# Side-chain changes in a nanobody modelled against Endonuclease V

The target was Endonuclease V from Thermoprotei, a member of an enzyme family that cuts nucleic acids near deaminated bases. The site was mostly helical, with contributions from strand and loop residues, and mixed aliphatic and aromatic side chains with charged ones.

Target sequence: MSIDLGYVFVERLDFKKARVVQEELSKRVIVEDKFIFPPKFIAGLDISYKKGKAVACCVILDYETLNVTEVRLVKEEVRIPYVPTFLAYRELPYYVYLCYDLKNRNDIVVFVDGHGLAHPRKMGIACHLGVTLNIPTVGVAKKILVGKIKTIDNKKYLALNDEIIVAVIIEREKHSPIYVSPGHRVSLKTAEKLVLRTLTSKYRLPKPIQLAHFYSKKESKRI

Starting nanobody (VHH) sequence: QLQLVESGGGLVQAGGSLRLSCTASGRTLDMGWFRQGPGKEREFVAYIYFQGSITYYADSVKGRFTISRDNAKNTLYLQMNSLKSEDTAVYYCAARGLLHPNLVVWGKGTRVTVSS

Folding the sequences together gives this model.
């Protein structure tokens, strides 16, 4: 048994290292297109929680056809108290696990249900995953986290401090808005284009994320 | 269950060098080295993130110790140079596995003795 009972250094290290890791990773976020465009594949990530278990899913689509090429699932017991300041750390390990073999690729872009740049520290879950694995990522969120709506040439954006554009708002008839922000190695303009290509008339969220949600939810019901 | 096994400890003269290793039984997100000297509490030595260029050191070892990792081998290293008698301690590997993100696992330790 360890001498710290798992609390003294783990808790201090977790909180202090989380801030250190976020600060260091934020310096490495690239919001320019550093991948093959158009990508060969587009992926979506989602996680569902039920009865003390987490079910995370990665769905990979062919970008040209939007047909599913791969579905990845992981189920694990979750004994994690809810800690608001570390929500990204709750989900990141599952996404790193699912996307492990995608690291350093430049022919795939991964959509994450959550923010990228549109985050108080410009380090949302999409940014975090992207720099950790060095893969192109985009955040697709259902709610505003930070920033004020700013309209430029009849398009709506989220801006920090009235000048730093961190997300584009996509509004469609019969759906609530979605908020698209760069993660890593993807510019805002390209992130919007990728998301728009993957949206369908039936669903609010782009197809890769919608399918990941469907599979993670379906699998969680079998628990 | 994630398991950690340290190696590389021993007796070394002041000013000398040692390299510690820690082999994990599975994939980890972040890892670190801690140490406990005689009559002292366990203290932080060094930390490394999954992306191995992101590191953090205790002030007492900066410039002398280098932490690194080989993710393909699930192995963590600590290169210890310019050793001092104050570095005498049992050195512990710690890691957080990918599938149990709030559980930190500890090794049993490896002893380093620095003689003057």
């Amino acid at each position: 048994m360890s001498i710290d009972l798992g609390y003294v250094f783990v808790e201090r290290l977790d909180f202090k290292k989380a801030r250190v890791v976020q600060e260091e990773l934020s310096k490495r976020v690239i919001v320019e297109d550093k991948f093959i465009f158009p990508p060969k594949f587009i992926a979506g990530l989602d996680i569902s929680y039920k009865k003390g278990k987490a079910v995370a899913c990665c769905v990979i689509l062919d970008y040209e056809t939007l047909n599913v090429t791969e579905v990845r699932l992981v189920k694990e017991e979750v004994r994690i108290p809810y800690v608001p300041t570390f929500l990204a750390y709750r989900e990141l390990p599952y996404y790193v696990y699912l996307c492990y073999d995608l690291k350093n690729r430049n022919d795939i872009v991964v959509f994450v249900d959550g923010h990228g740049l549109a985050h108080p520290r410009k380090m949302g879950i999409a940014c975090h995953l992207g720099v950790t694995l060095n893969i192109p990522t985009v955040g697709v969120a259902k709610k505003i986290l930070v920033g004020k709506i700013k309209t430029i040439d009849n398009k709506k954006y989220l801006a920090l401090n009235d000048e730093i554009i961190v997300a584009v708002i996509i509004e469609r008839e019969k759906h609530s808005p979605i908020y698209v922000s760069p993660g890593h190695r993807v510019s805002l303009k390209t992130a919007e284009k990728l998301v728009l290509r993957t949206l369908t008339s039936k669903y609010r969220l782009p197809k890769p994320i919608q399918l990941a949600h469907f599979y993670s939810k379906k699998e969680s019901k079998r628990i | 269950q994630l398991q950690l096994v340290e190696s590389g400890g021993g007796l070394v003269q002041a000013g000398g060098s040692l390299r510690l290793s820690c082999t994990a039984s599975g994939r980890t997100l972040d890892m670190g080295w801690f140490r406990q000297g005689p009559g002292k509490e366990r203290e932080f030595v060094a930390y490394i993130y999954f992306q191995g260029s992101i590191t953090y050191y205790a002030d007492s070892v900066k410039g002398r110790f280098t932490i690194s990792r080989d993710n393909a081998k699930n192995t963590l290293y600590l290169q210890m140079n310019s050793l001092k008698s104050e570095d005498t301690a049992v050195y512990y590997c710690a890691a957080r596995g990918l599938l149990h993100p709030n559980l930190v696992v500890w090794g049993k330790g490896t002893r380093v003795t620095v003689s003057s």

Nothing was measured at the bench: every structure and outcome here came from computational prediction. Residues are numbered sequentially along each chain, without an antibody numbering scheme. Each candidate was built on the baseline, the best design up to that point, and compared with it.

## L98D

Introduced into the binder's CDR3 loop, L98D was predicted to impair binding. Neither the starting design nor this candidate could be placed reliably on the target, so no contact accounted for the loss. Chemically, it exchanged a greasy side chain for a carboxylate that is costly to bury.

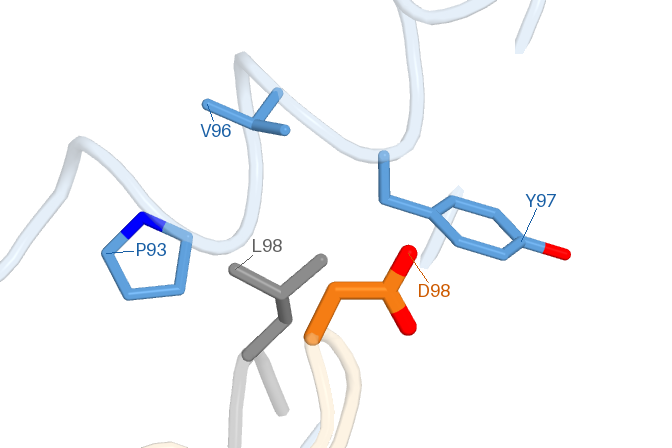
The L98D change near target Pro93, Val96 and Tyr97, with the old side chain in gray, the new one in orange and target residues in blue. Throughout, dashed lines are the polar contacts of just the one model drawn; some don't hold up in repeat predictions, and the text doesn't count them.

## R27M

With R27M in CDR1, the binder was expected to bind about equally well, and the baseline stood. Its position remained uncertain, but methionine is long and flexible like arginine, which suggested that the positive charge was dispensable here.

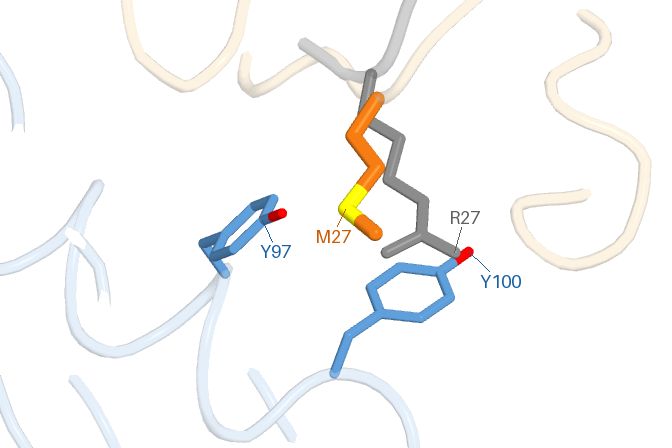
The R27M change beside target Tyr97 and Tyr100.

## R27Y

In silico, the R27Y candidate's affinity declined relative to the baseline. There was no trustworthy geometry to inspect, though the contrast with methionine hinted that a rigid ring suited this position less than a flexible chain.

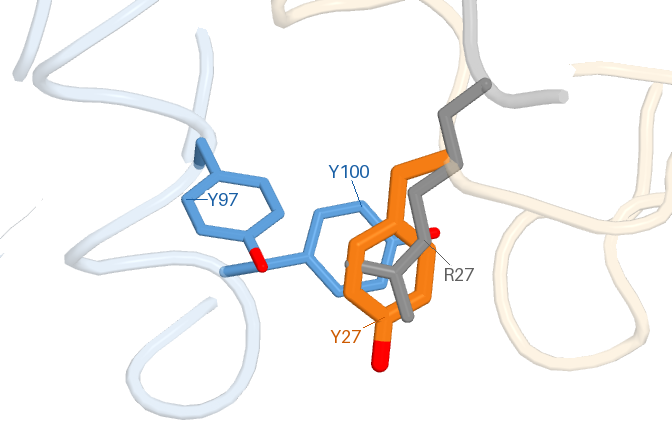
The R27Y change beside target Tyr97 and Tyr100.

## L99Y

L99Y, in CDR3, came out behind the baseline in the predictions. Tyrosine added bulk and a hydroxyl, but with the binding mode unresolved, neither could be singled out as the cause.

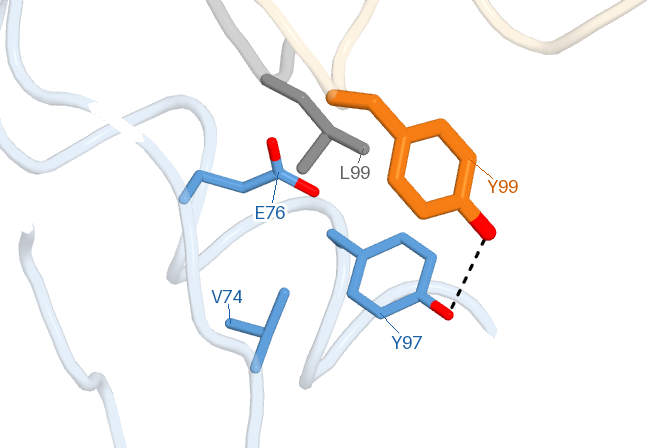
The L99Y change with target Val74, Glu76 and Tyr97.

## R96E

With R96E installed, the nanobody was modelled as an inferior binder. The change reversed a charge near the start of CDR3, although neither model was certain enough to identify a partner for it.

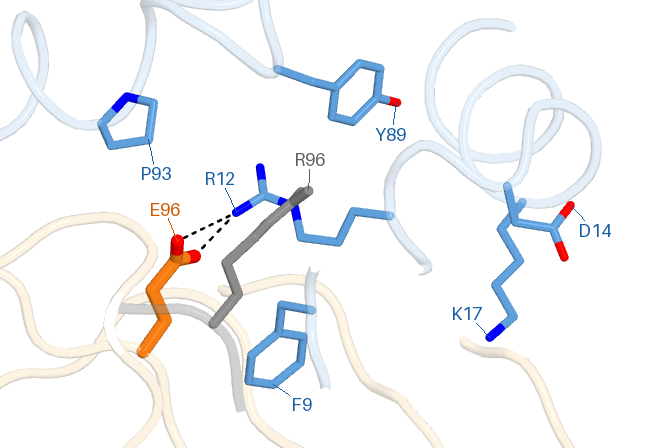
The R96E change among target Phe9, Arg12, Asp14 and Lys17.

## Y49N

Y49N, in CDR2, impaired predicted binding. Asparagine can still form hydrogen bonds but lacks tyrosine's reach and broad aromatic face. No dependable contacts were available to show which mattered.

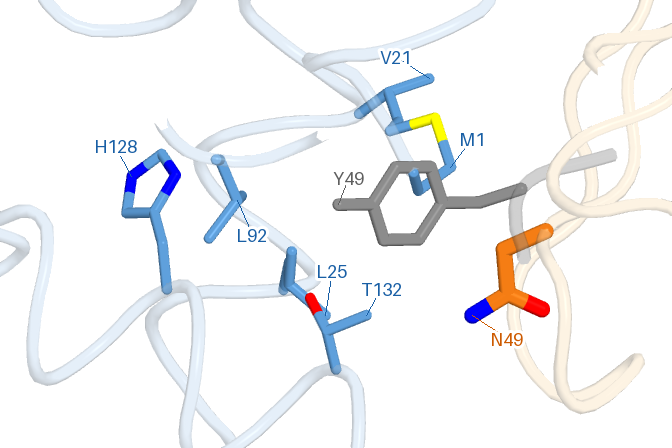
The Y49N change with target Val21, Leu25, His128 and Thr132.

## Y47F, F50N and P101N

When Y47F, F50N and P101N were made together, the binder was expected to bind worse. They removed a hydroxyl just before CDR2, a ring within it, and a backbone constraint in CDR3. The complex was again ill defined and the effects inseparable, so the starting design remained the baseline.

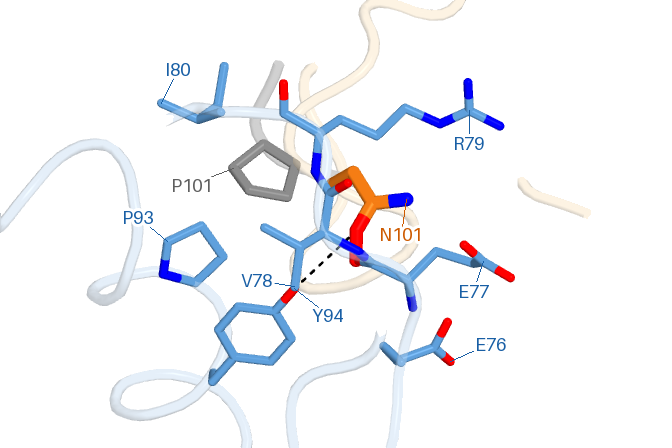
The P101N change near target Glu76, Ile80, Pro93 and Tyr94.

## P101G

The computed affinity of the P101G candidate improved greatly, and it became the baseline. The nanobody now took up a well-defined position, although its Gly101 only grazed target Glu76.

The gain therefore probably came from the backbone. Proline restricts a loop's torsion angles and has no amide hydrogen, whereas glycine allows turns that other residues adopt poorly. Asparagine had also removed the proline, but it lacks that freedom and had come with other changes.

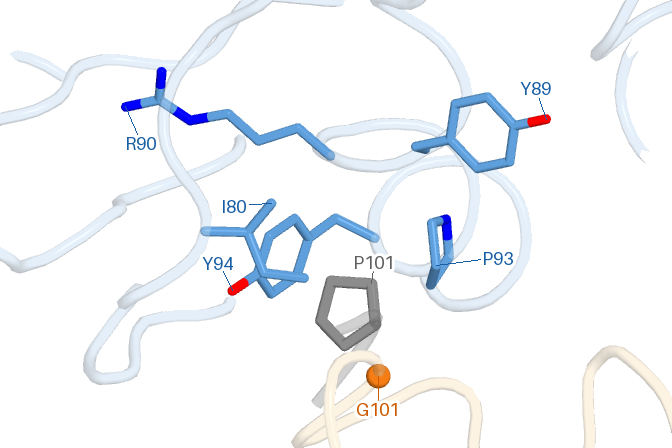
The P101G change near target Ile80, Tyr89, Pro93 and Tyr94.

## H100R

H100R came out level with the baseline in the model and was not kept. Binder His100 had hydrogen-bonded to target Glu76 through both backbone and side chain. Arginine retained the backbone bond but brought its positive charge near target Arg79, and binder Leu98 lost contact with target Tyr100. These apparent drawbacks left the even result unexplained, unless the backbone bond mattered most.

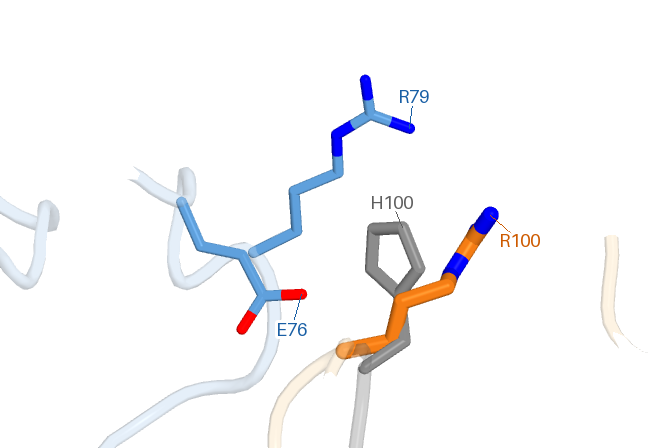
The H100R change with target Glu76 and Arg79.

## L98I

With L98I in place, the nanobody was predicted to be a far inferior binder. Its Leu98 had nestled against Pro93, Val96, Tyr97 and Tyr100 on a target helix, while the isoleucine candidate could no longer be placed reliably. Both residues are hydrophobic, so shape was the likely problem: isoleucine branches closer to the backbone. Together with the aspartate result, this argued for leucine specifically.

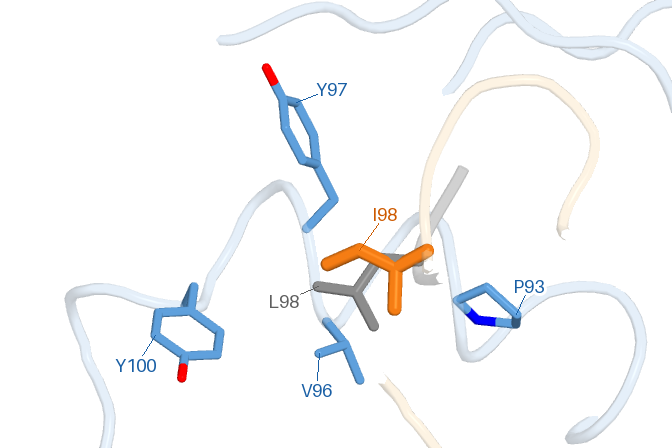
The L98I change against target Pro93, Val96, Tyr97 and Tyr100.

## R27S, F50L and I54F

Introducing R27S, F50L and I54F severely impaired modelled binding. In the baseline, binder Arg27 lay against target Tyr100, binder Phe50 against target Val96, Tyr100, Thr132 and Leu133, and binder Ile54 against target Leu25 and Arg28. Shrinking the first two and enlarging the third left no credible binding mode, and no single change could be blamed.

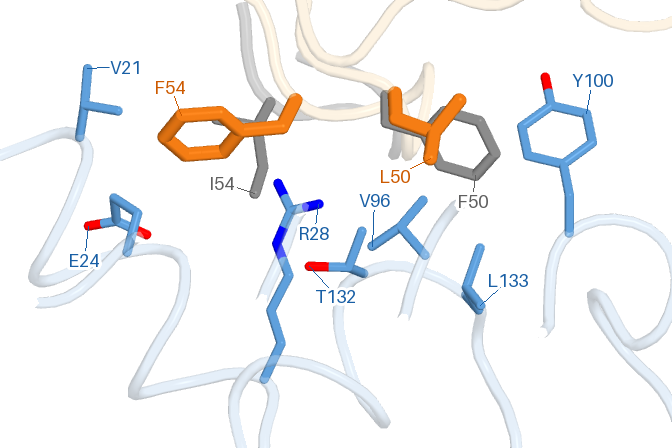
The F50L and I54F changes with target Val21, Arg28, Val96, Tyr100 and Leu133.

## F50L, Q51T and S53G

With F50L, Q51T and S53G, the binder was expected to bind better, and all three were carried forward. Binder Leu50 kept only target Tyr100 of the phenylalanine's partners. Binder Thr51 hydrogen-bonded to the backbone of target Thr132, a residue the glutamine had simply leaned on, while Gly53 gave up the serine's hydrogen bond to target Arg28.

The nanobody also shifted. Its Gly52 backbone now bonded to target Arg28, its Arg96 met target Leu87 and its Asn102 bonded to the backbone of target Val83, while its Tyr56 left target Val20. A less bulky CDR2 may have seated better, but the credit belonged to the set.

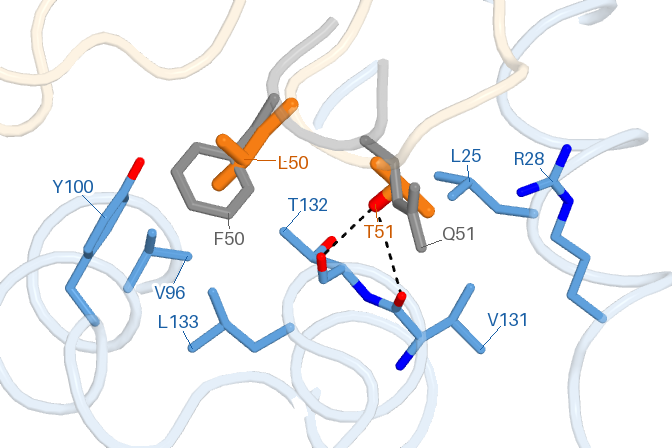
The F50L and Q51T changes with target Arg28, Val96, Tyr100 and Thr132.

## N102G

In silico, affinity improved with N102G, which joined the baseline. The binder lost its hydrogen bond to the backbone of target Val83, and Gly102 merely brushed target Pro93. However, binder Arg96 gained a salt bridge to target Asp14 and contact with target Phe86. Binder Tyr56 returned to target Val20, although Leu99 parted from target Val74. A more pliable CDR3 plausibly let other residues settle into interactions worth more than those surrendered.

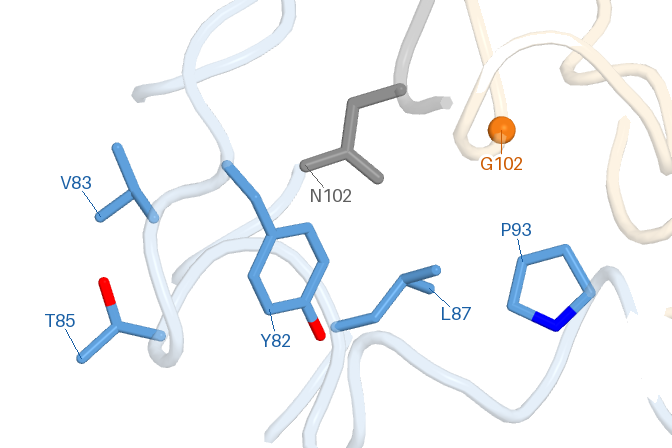
The N102G change near target Tyr82, Val83, Leu87 and Pro93.

## L99D

L99D fell far behind the baseline in the predictions. Binder Leu99 had rested on target Tyr94 and Tyr97, and aspartate reached only Tyr97. The binder's Gly101 also lost its backbone hydrogen bonds to target Glu76 and Tyr94, and its Arg96 left target Phe86. A charge on this aromatic patch apparently unsettled the surrounding loop.

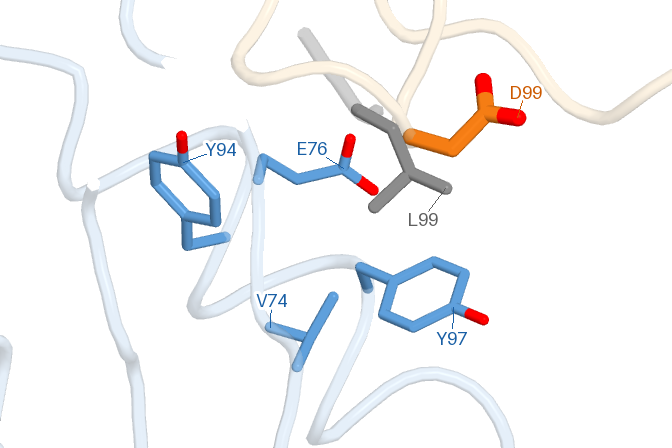
The L99D change with target Val74, Glu76, Tyr94 and Tyr97.

## R27S, L29Y and G101L

Carrying R27S, L29Y and G101L, the nanobody was modelled as a much poorer binder. Its Ser27 scarcely reached target Tyr100, and Tyr29 kept target Val96 but traded Leu87 for Pro93. Binder Leu101 pressed against target Pro93 and Tyr94 without glycine's backbone bonds to Glu76 and Tyr94.

The binder moved, bringing its Leu103 onto target Arg79 but separating its Phe34 from target Leu13, its Leu50 from target Tyr100 and its Arg96 from target Asp14. The new packing evidently did not compensate, though the changes could not be judged individually.

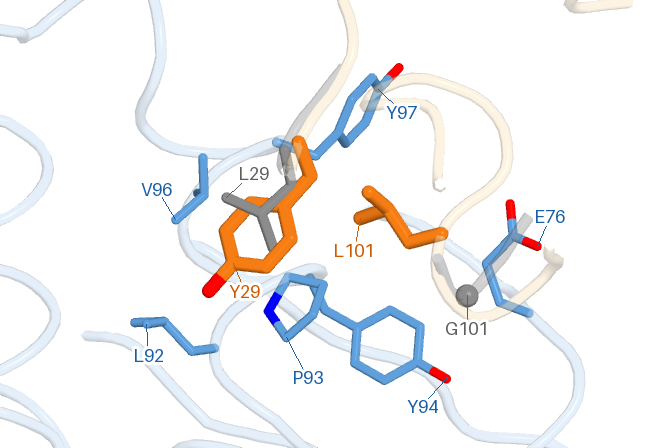
The G101L and L29Y changes near target Glu76, Pro93, Tyr94 and Val96, with the old binder superposed on the new pose.

## L29N, G52N and I54Y

Together, L29N, G52N and I54Y sharply impaired predicted binding. Binder Leu29 had covered target Leu87 and Val96, the binder's Gly52 backbone had bonded to target Arg28, and its Ile54 had fitted against target Val21, Glu24, Leu25 and Arg28. The candidate had no reliable placement. Polarity on a greasy patch, a stiffer turn or an oversized ring could each have contributed.

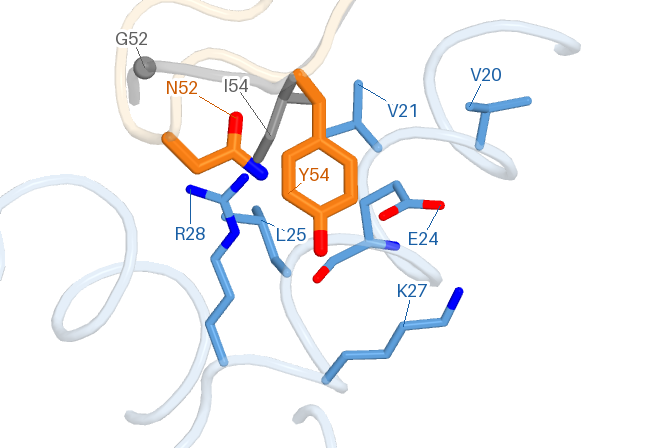
The I54Y and G52N changes near target Val21, Glu24, Leu25 and Arg28, with the candidate superposed on the earlier design's pose.

## R27F

With R27F, the binder was expected to bind worse. Phenylalanine lay against target Tyr100 as arginine had, but binder Leu29, Phe44 and Arg96 lost their respective contacts with target Leu87, Leu13 and Phe86. As with tyrosine, a ring here seemed harder to accommodate than a flexible chain.

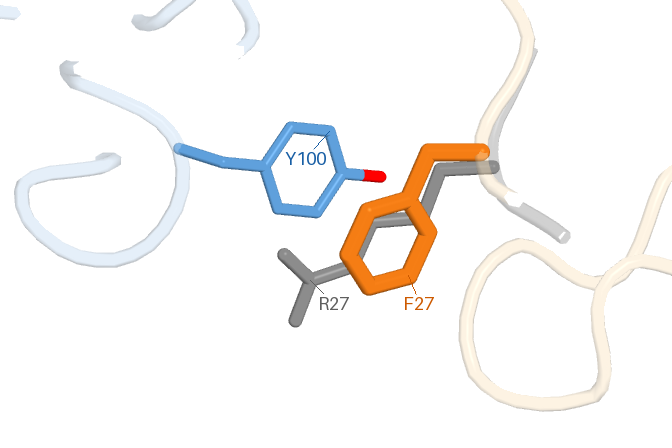
The R27F change beside target Tyr100.

## The resulting design and the target's preferences

The best design carried F50L, Q51T, S53G, P101G and N102G. It was predicted to bind far better than the start, with a confidently modelled interface.

Its sequence: QLQLVESGGGLVQAGGSLRLSCTASGRTLDMGWFRQGPGKEREFVAYIYLTGGITYYADSVKGRFTISRDNAKNTLYLQMNSLKSEDTAVYYCAARGLLHGGLVVWGKGTRVTVSS

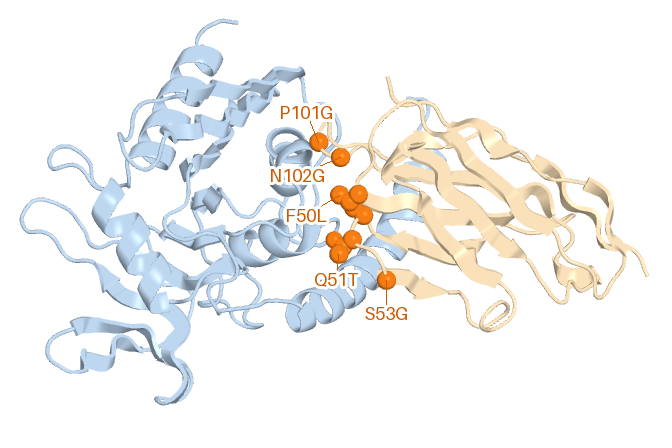
The whole complex, with the target in pale blue, the binder in pale orange and the side chains that differ from the start as orange spheres.

The predictions favored aliphatic side chains against the target surface spanning Pro93 to Tyr100, supplied by binder Leu98 and Leu99 with Leu29 and Leu50. Beside target Tyr100, binder position 27 preferred a long, flexible chain. Glycines at binder positions 101 and 102 suited CDR3, where the backbone bonded to target Glu76 and Tyr94, and binder Arg96 paired with target Asp14.

In the favored CDR2, Tyr49 hydrogen-bonded to target His128 and Thr132, and a compact Thr51, Gly52 and Gly53 segment engaged target Thr132 and Arg28. Binder Ile54 lay along the helix bearing target Val21 and Leu25. Binder Phe34, Phe44 and Trp106 covered the patch around target Phe9 and Leu13, though they were never varied.

The predictions disfavored aspartate at binder position 98 or 99, isoleucine at 98, tyrosine at 99, proline at 101, rings at 27, asparagine at 49 and charge reversal at 96. Bulkier residues at 29, 54 and 101 were also suspect, but only on the evidence of combined changes.